The target is probable 3-mercaptopyruvate sulfurtransferase (tum1) from Schizosaccharomyces pombe.

Target sequence: MFSVGKKISFILPIKGVLQKLKDNAQKTVLLDATWYLPTDTKNGKKEYLESRLPGAQYFDIDEAKDHKNPLPHMLPPADEFASYVGKLGIDRNTNVIIYDRKGFFSSPRVFWTFKVFGHEHVFLFPNAFNAWKTEGLELETGEPRTPKPVVYEGAKLNKDLVASFDDIVKVIESPDAAGVHIVDARAHERFLGNVPESRPGLASGHIPTSINIPFTETTAAGITAPKPEEDLEKVFSSHGLTDKSVPIITSCGSGVTASVLFAALKECGFKDVRVYDESWSGYGKRANEDSSLLATGP

Starting minibinder: DLTEVEKYIIYAYWLFELAREYLEEGKYDRALQLVNLALKYAHRAHELSKKYGHTDLAEEAKRMIEEIEKLRQEIEDAMQS

Predicted structure:
């Protein structure tokens, strides 16, 4: 019997997306979460305004943030999250399907954000534009729709999905007793400390005790989609991640690619995964001032 | 598991609902574009369902075409006022 016992998958192929639209089109919102590194010449909002999946709303990672925190992309307060998504026509019961134009890059960050605030009906649609065109379905152009705002009730930060700097310190102070894996999604040379960070004032290196799984090891065809589950399990096991019950904290530069690892780990059934939201943007400043927080090399 | 016909029916319905939303927002040119696109996919579904012998889906697509045409008329009427 091969039909049952499957984990609930939140990563949808186009057939799954169409099934969600069939089941409850009026309570489904497609979100374009396209975001590019500041050094990129492309702009996600400009691209959204030119074309999108029909009816899609734009989720701006740089607007839906803690505006009082100088660190990039920090989670907003719960009430500001609620206000933001409510203006996009999203309430607690809305099925939210998130894509980005790169495929599987920034959409996991938005997925994680919804999960953090307790929104359970949230899904990822990787490789969305290619899949859409391959099925003979047209994109929408011209002026996007303006949804009627709704009230989003019950947004509350789930701290089981978020790690703080203090959580990191507890792990590095007692690594054997903690039993927590810190996993760094950054490129290997950044982890080693062999190249400077692009943001000023950050140490070069990594969190002591952490292991490096560059997020691109979990993706296929560049960054267009996650690898199939069986291949993801091989990636994680090759790095010593085999026990699905061991707590994991993912980190990166600013929390975007750490969320790619979050999604990949959850797809493989890892039960306790948190994202360190500050990531290197916060930690690297502290490590620049306190060498006991810094490791370099393998 | 969705057939090719079922995908076009689902997509036509999705476009039809979006066209209705644009009509309510007063964005008539966009509403007209989407309702015409919905009609395109509903006709494609109808043609394929007949080709493949899916009688129930062919009837569904035909009813859908009628509803989409009614909405298109509503949009065209609103554009004249």
């Amino acid at each position: 019997m091969f039909s049952v016992g499957k984990k609930i998958s939140f990563i949808l192929p186009i057939k799954g997306v169409l099934q969600k639209l069939k089941d409850n089109a009026q309570k489904t919102v497609l979100l374009d979460a396209t975001w590019y590194l500041p050094t990129d010449t492309k702009n996600g909002k400009k691209e959204y305004l030119e074309s999108r999946l029909p009816g899609a709303q734009y989720f701006d990672i740089d607007e839906a943030k803690d505006h009082k925190n100088p660190l990039p992309h920090m989670l907003p307060p719960a009430d500001e999250f609620a206000s933001y998504v409510g203006k996009l026509g999203i309430d607690r019961n809305t099925n939210v399907i998130i894509y980005d134009r790169k495929g599987f890059f920034s959409s996991p960050r938005v997925f994680w954000t919804f999960k953090v605030f307790g929104h359970e009906h949230v899904f990822l649609f990787p490789n969305a534009f290619n899949a859409w065109k391959t099925e003979g379905l047209e994109l929408e152009t011209g002026e996007p729709r303006t949804p009627k705002p709704v009230v989003y009730e019950g947004a509350k930060l789930n701290k089981d999905l978020v790690a703080s700097f203090d959580d990191i310190v507890k792990v590095i102070e007692s690594p054997d007793a903690a039993g927590v894996h810190i996993v760094d999604a950054r490129a290997h040379e950044r982890f080693l400390g062999n190249v400077p960070e692009s943001r000023p004032g950050l140490a070069s290196g990594h969190i002591p005790t952490s292991i490096n799984i560059p997020f691109t090891e979990t993706t296929a065809a560049g960054i267009t989609a996650p690898k199939p589950e069986e291949d993801l399990e091989k990636v994680f096991s090759s790095h010593g991640l085999t026990d699905k019950s061991v707590p994991i904290i993912t980190s990166c530069g600013s929390g975007v690619t750490a969320s790619v690892l979050f999604a990949a780990l959850k797809e493989c059934g890892f039960k306790d995964v948190r994202v360190y939201d500050e990531s290197w943007s916060g930690y690297g400043k502290r490590a620049n001032e306190d060498s006991s927080l810094l490791a370099t090399g393998p | 598991d969705l057939t090719e016909v079922e995908k076009y029916i689902i997509y036509a319905y999705w476009l039809f609902e979006l066209a209705r939303e644009y009509l309510e927002e007063g964005k008539y040119d966009r509403a007209l574009q989407l309702v015409n696109l919905a009609l395109k996919y509903a006709h494609r579904a109808h043609e394929l369902s007949k080709k493949y012998g899916h009688t129930d889906l062919a009837e569904e697509a035909k009813r859908m075409i009628e509803e989409i045409e009614k909405l298109r008329q509503e949009i065209e009427d609103a554009m004249q006022s």

The structures and the effect of every substitution are computed predictions, not measurements.

Q: Would T3L and Y11M, both in helix 1, hurt how this binder sticks to the target? T3 has no steady contact, while Y11 rests against target P54, W132 and L137 and hydrogen-bonds to the E138 backbone.

A: No, they are predicted to help a great deal, and this variant becomes the running best. L3 reaches target K15. M11 keeps target W132 and L137, trading P54 and the hydrogen bond for L18. Flexible methionine may fit this hydrophobic patch better than a rigid ring, but either substitution could be responsible.

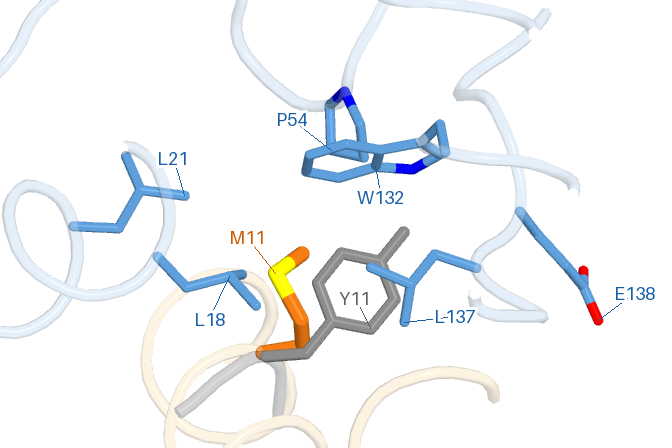
Y11M among target L18, L21, P54, W132, L137 and E138, with the old side chain gray, the new one orange and target residues blue. These views use one predicted model apiece and draw its polar contacts as dashes; only those that persist from model to model count as bonds in the text.

Q: If the running best acquires L3T and M11L, which way does binding move? L3 touches target K15, and M11 sits against target L18, W132 and L137.

A: Sharply downward, by prediction, so neither is kept. The binder can no longer be placed reliably, leaving no new contacts to interpret. Branched leucine may fit poorly where methionine sits, though its effect cannot be separated from that of L3T.

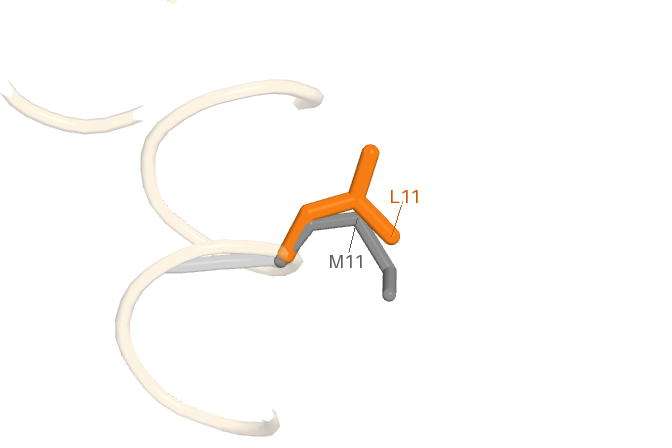
M11L, with the old binder overlaid on the new pose and no target residue near enough to draw.

Q: Up, down, or flat: binding after L3T and L37F? L3 contacts target K15, and L37, in helix 2, lies against target E138.

A: Far down, the prediction says, and the running best stands. Again the binder's placement is uncertain. Phenylalanine may be too bulky here, but this variant shares L3T with the previous one, so the ring cannot take the blame alone.

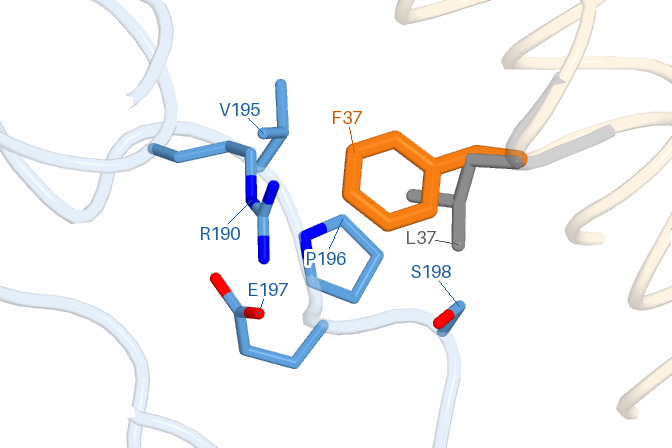
L37F, with the old binder overlaid on the new pose, near target R190, V195, P196, E197 and S198.

Q: Does binding get worse or better with L2P and E17L? Neither of these helix 1 residues steadily touches the target in the running best.

A: Predicted binding is better, and both carry forward. The new residues make no steady contact either, although binder L34 now meets target E140. Proline often suits a helix's first turn and leucine favors helices, so the benefit may come through the binder's own shape.

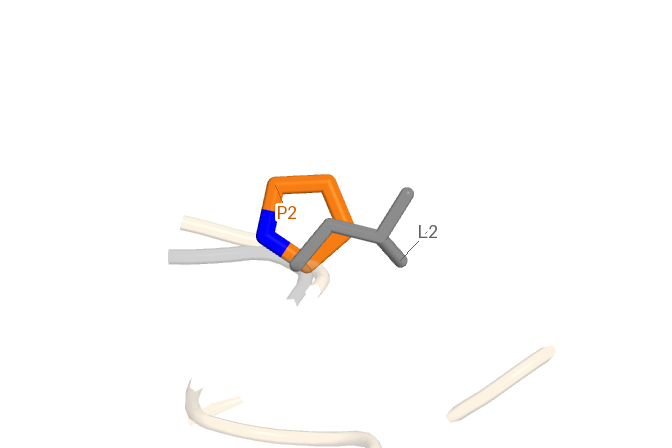
L2P, with no target residue close enough to show.

Q: Would P2L, L3T and L17D weaken the binder's hold? Of these helix 1 residues, only L3 has a regular partner, target K15.

A: Probably, though the prediction leaves some doubt, and the variant is set aside. L2 settles against target L18 and Q19, while T3 loses K15 and D17 stays off the target. Aspartate is unfavorable in mid-helix, which could contribute.

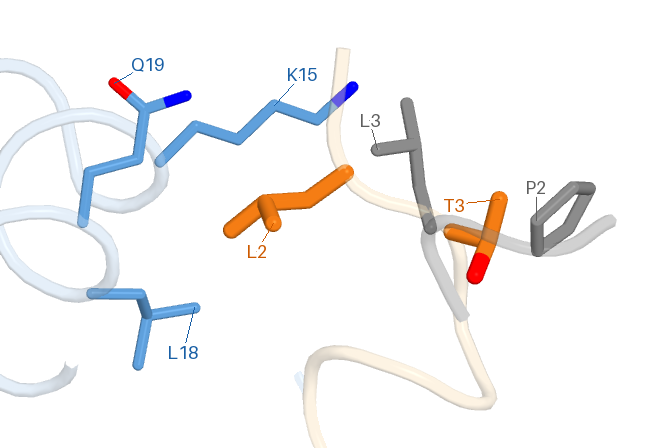
P2L and L3T beside target K15, L18 and Q19, with the old binder overlaid on the new pose.

Q: Suppose the running best picks up D1S, L3E, L34M, M64L and R72L: where does binding go? L3 touches target K15, and L34, in helix 2, touches target E140. D1 at the N-terminus and M64 and R72 in helix 3 have no steady target partners.

A: Slightly upward in the prediction, and all five are kept. E3 forms a salt bridge with target K15, and M34 stays on target E140. Binder Y13 and W14 also reach target A25, with W14 adding L30. Pairing glutamate with lysine makes chemical sense, but no single substitution can claim this small gain.

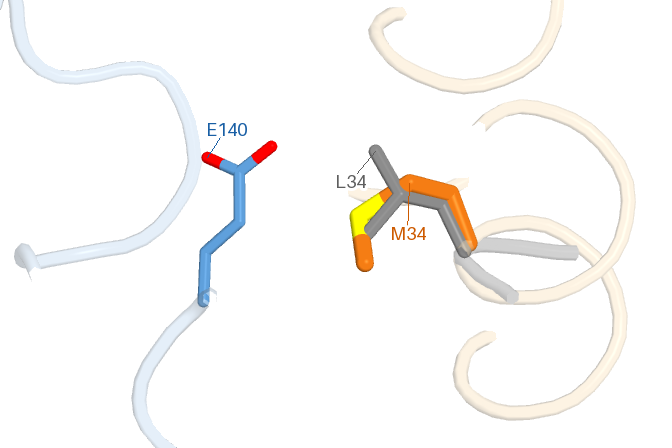
L34M next to target E140.

Q: Is binding up, down, or flat after S1D, P2L and Q33E? S1 and P2 have no lasting contacts, and Q33, in helix 2, only grazes target T141.

A: About flat, as computed, so the running best is unchanged. D1 and L2 find no steady partner, and E33 still just brushes T141. The added negative charges seem to have nothing on the target to pair with.

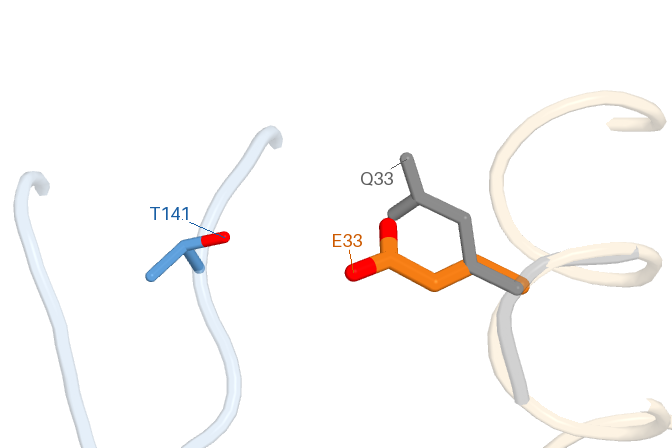
Q33E next to target T141.

Q: Is binding worse or better with P2L alone? This proline begins helix 1 without consistently touching the target.

A: It is predicted to be worse, so proline stays. L2 makes no steady contact either. Elsewhere, binder E6 loses its salt bridge to target K22, and binder I10 and Y13 lose target L21 and A25 respectively, although binder E3 and Q33 gain contact with target K15 and T141. In this sequence, proline may help set how helix 1 lies.

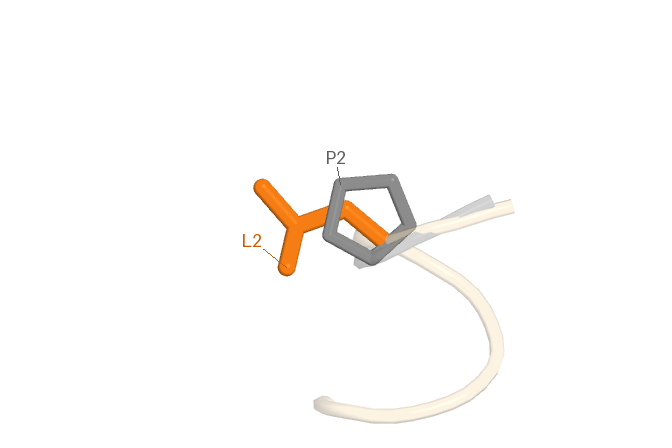
P2L, with no target residue within drawing range.

Q: Would Y41Q hurt binding? Y41, in helix 2, leans on target L137 and hydrogen-bonds to the E138 backbone.

A: Yes, it is predicted to hurt, and tyrosine is retained. Q41 holds neither contact, and binder L37 also slips off target E138. Glutamine can form hydrogen bonds, but it likely lacks the reach and broad ring that let tyrosine cover a leucine while bonding to the backbone beside it.

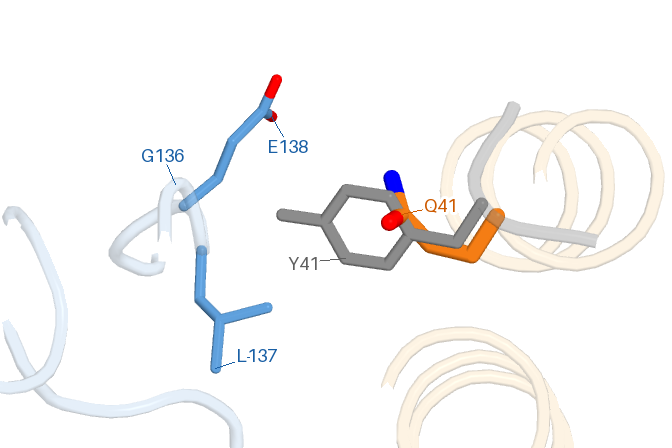
Y41Q beside target G136, L137 and E138.

Q: If the running best takes on P2L and E3T, in which direction does binding move? P2 has no steady partner, and E3 makes the salt bridge to target K15.

A: Essentially nowhere, by prediction, and the variant is not adopted. T3 gives up the salt bridge, while L2 makes a backbone hydrogen bond to target K15 and nestles against L18 and Q19. These gains may offset the loss. Evidently threonine at position 3 is not always costly.

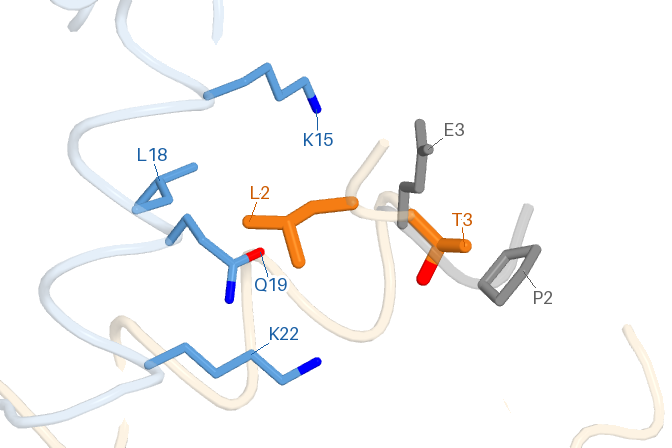
P2L and E3T near target K15, L18, Q19 and K22, with the old binder overlaid on the new pose.

Q: Up, down, or flat: binding after P2L and R20E? Both positions are in helix 1, and neither keeps contact with the target.

A: Up slightly, as modelled, making this the running best. Neither L2 nor E20 gains a steady partner, so contacts do not explain the result. Since P2L alone is unfavorable in the same background, R20E appears to more than compensate, perhaps through longer-range electrostatics.

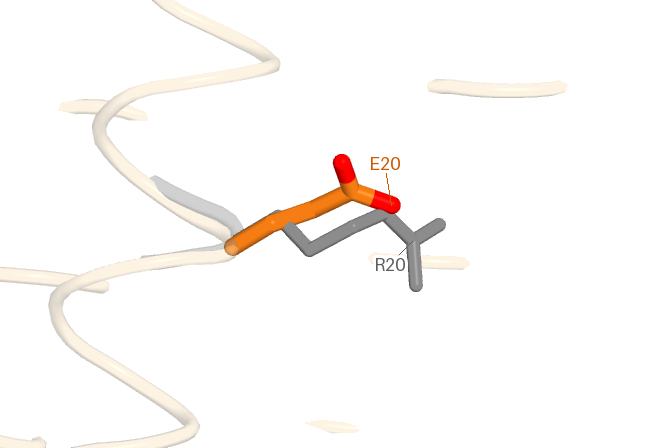
R20E, with no target residue near enough to appear.

Q: Do L15V, E25S and R30S make binding worse or better? In helix 1, L15 touches target P54, and E25 lies against target R145 and T146, bonding to the latter's backbone. In helix 2, R30 forms a salt bridge with target E140, rests on G142 and E143, and bonds to the T141 and E143 backbones. It also sits near the target's like-charged R52.

A: Slightly better, the prediction says, and all three carry forward. V15 keeps target P54, S25 lets go, and S30 retains only the bond to target E143's backbone. Binder Y8, W14 and Q33 gain contacts with target L137, T28 and T141 respectively, while the contacts with target A25 and binder E6's salt bridge disappear. Relief of repulsion from target R52 may help offset the losses, though R30S is not tested alone.

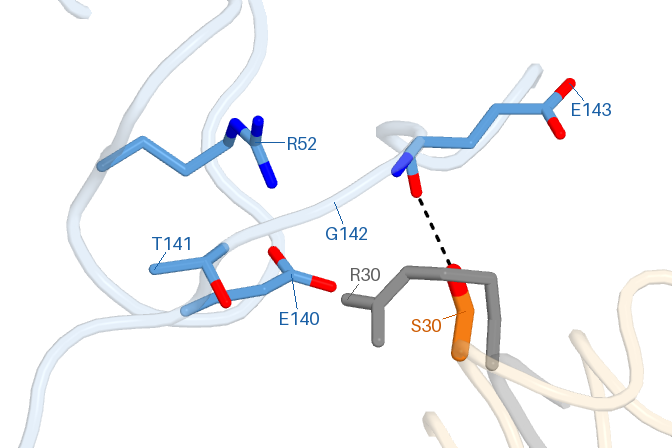
R30S among target R52, E140, T141, G142 and E143.

Q: Would K7R, M11L and W14V, all in helix 1, loosen the binder's grip? K7 touches target L18, E135 and L137, holding E135 by a salt bridge and a bond to its backbone. M11 contacts target L18, W132 and L137. W14 lies on target L21 and T28 and hydrogen-bonds to the P54 backbone.

A: Yes, predicted binding falls steeply, and none is kept. R7 preserves the salt bridge but loses target L137 and the backbone bond. L11 loses target L18, and V14 touches only target L21. Valine has neither tryptophan's broad surface nor its ring NH, a plausible cost, but all three positions shed contacts.

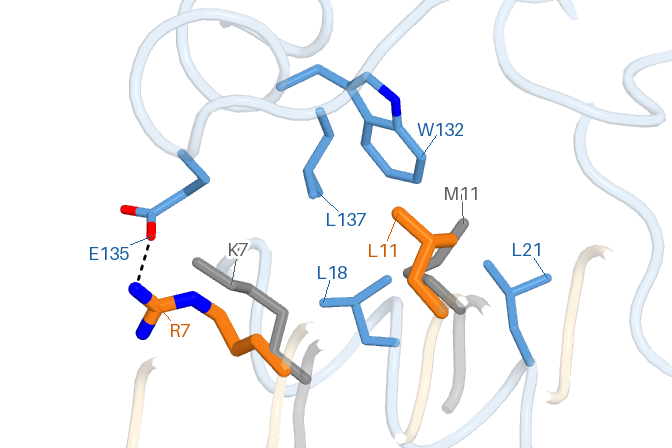
K7R and M11L among target L18, L21, W132, E135 and L137.

Q: Where does binding go if the running best acquires E3Y? E3, near the start of helix 1, pairs with target K15.

A: It is expected to stay about level, so glutamate remains. Y3 spreads over target K15, L18 and E135 and hydrogen-bonds to E135. The lost salt bridge, and binder E4's new proximity to that like-charged glutamate, may cancel the extra contact.

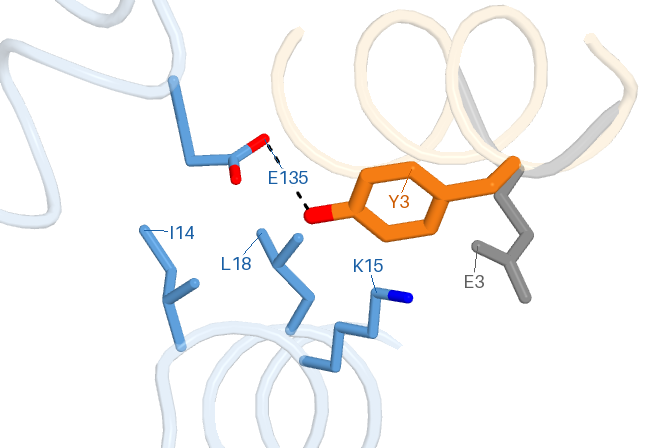
E3Y beside target I14, K15, L18 and E135.

The best design overall is the variant that adds L15V, E25S and R30S. It differs from the start by D1S, T3E, Y11M, L15V, E17L, R20E, E25S, R30S, L34M, M64L and R72L, and is predicted to bind far better, with a confidently modelled interface.

Final sequence: SLEEVEKYIIMAYWVFLLAEEYLESGKYDSALQMVNLALKYAHRAHELSKKYGHTDLAEEAKRLIEEIEKLLQEIEDAMQS

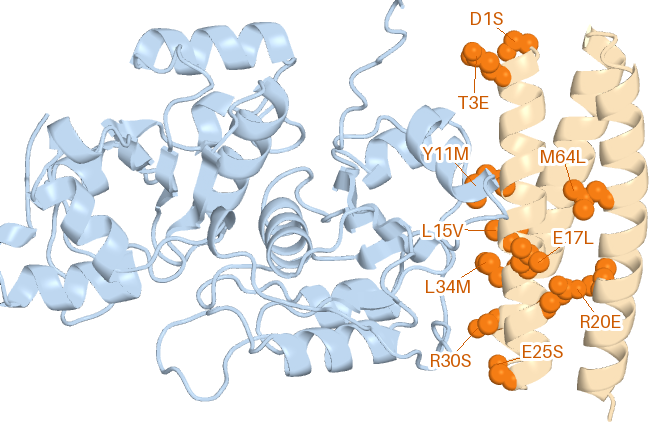
The whole final complex, with the target pale blue, the binder pale orange and side chains that differ from the start as orange spheres.

The predictions favor a binder whose first helix covers the target's hydrophobic L18, L21, P54, W132 and L137. Binder K7, Y8, I10, M11, W14, V15 and L18 do that job. The preferred combination has lysine at 7 to pair with target E135, flexible methionine at 11, and tryptophan at 14 for both packing and a backbone hydrogen bond.

Along the target loop from L137 to T146, the clearest preference is tyrosine over glutamine at binder position 41. Binder M34 and L37 add nonpolar packing, while Y22, S30 and Q33 bond to the target backbone. Binder E21, K27 and K40 supply opposite charges for target R145, E143 and E138 respectively. Binder position 3 is more permissive, with glutamate and tyrosine faring alike.

The predictions argue against Y41Q and, less specifically, against the combinations containing M11L, W14V with K7R, or L37F. They also caution against judging by contacts alone, since a variant can shed several and improve slightly, or add several and gain nothing.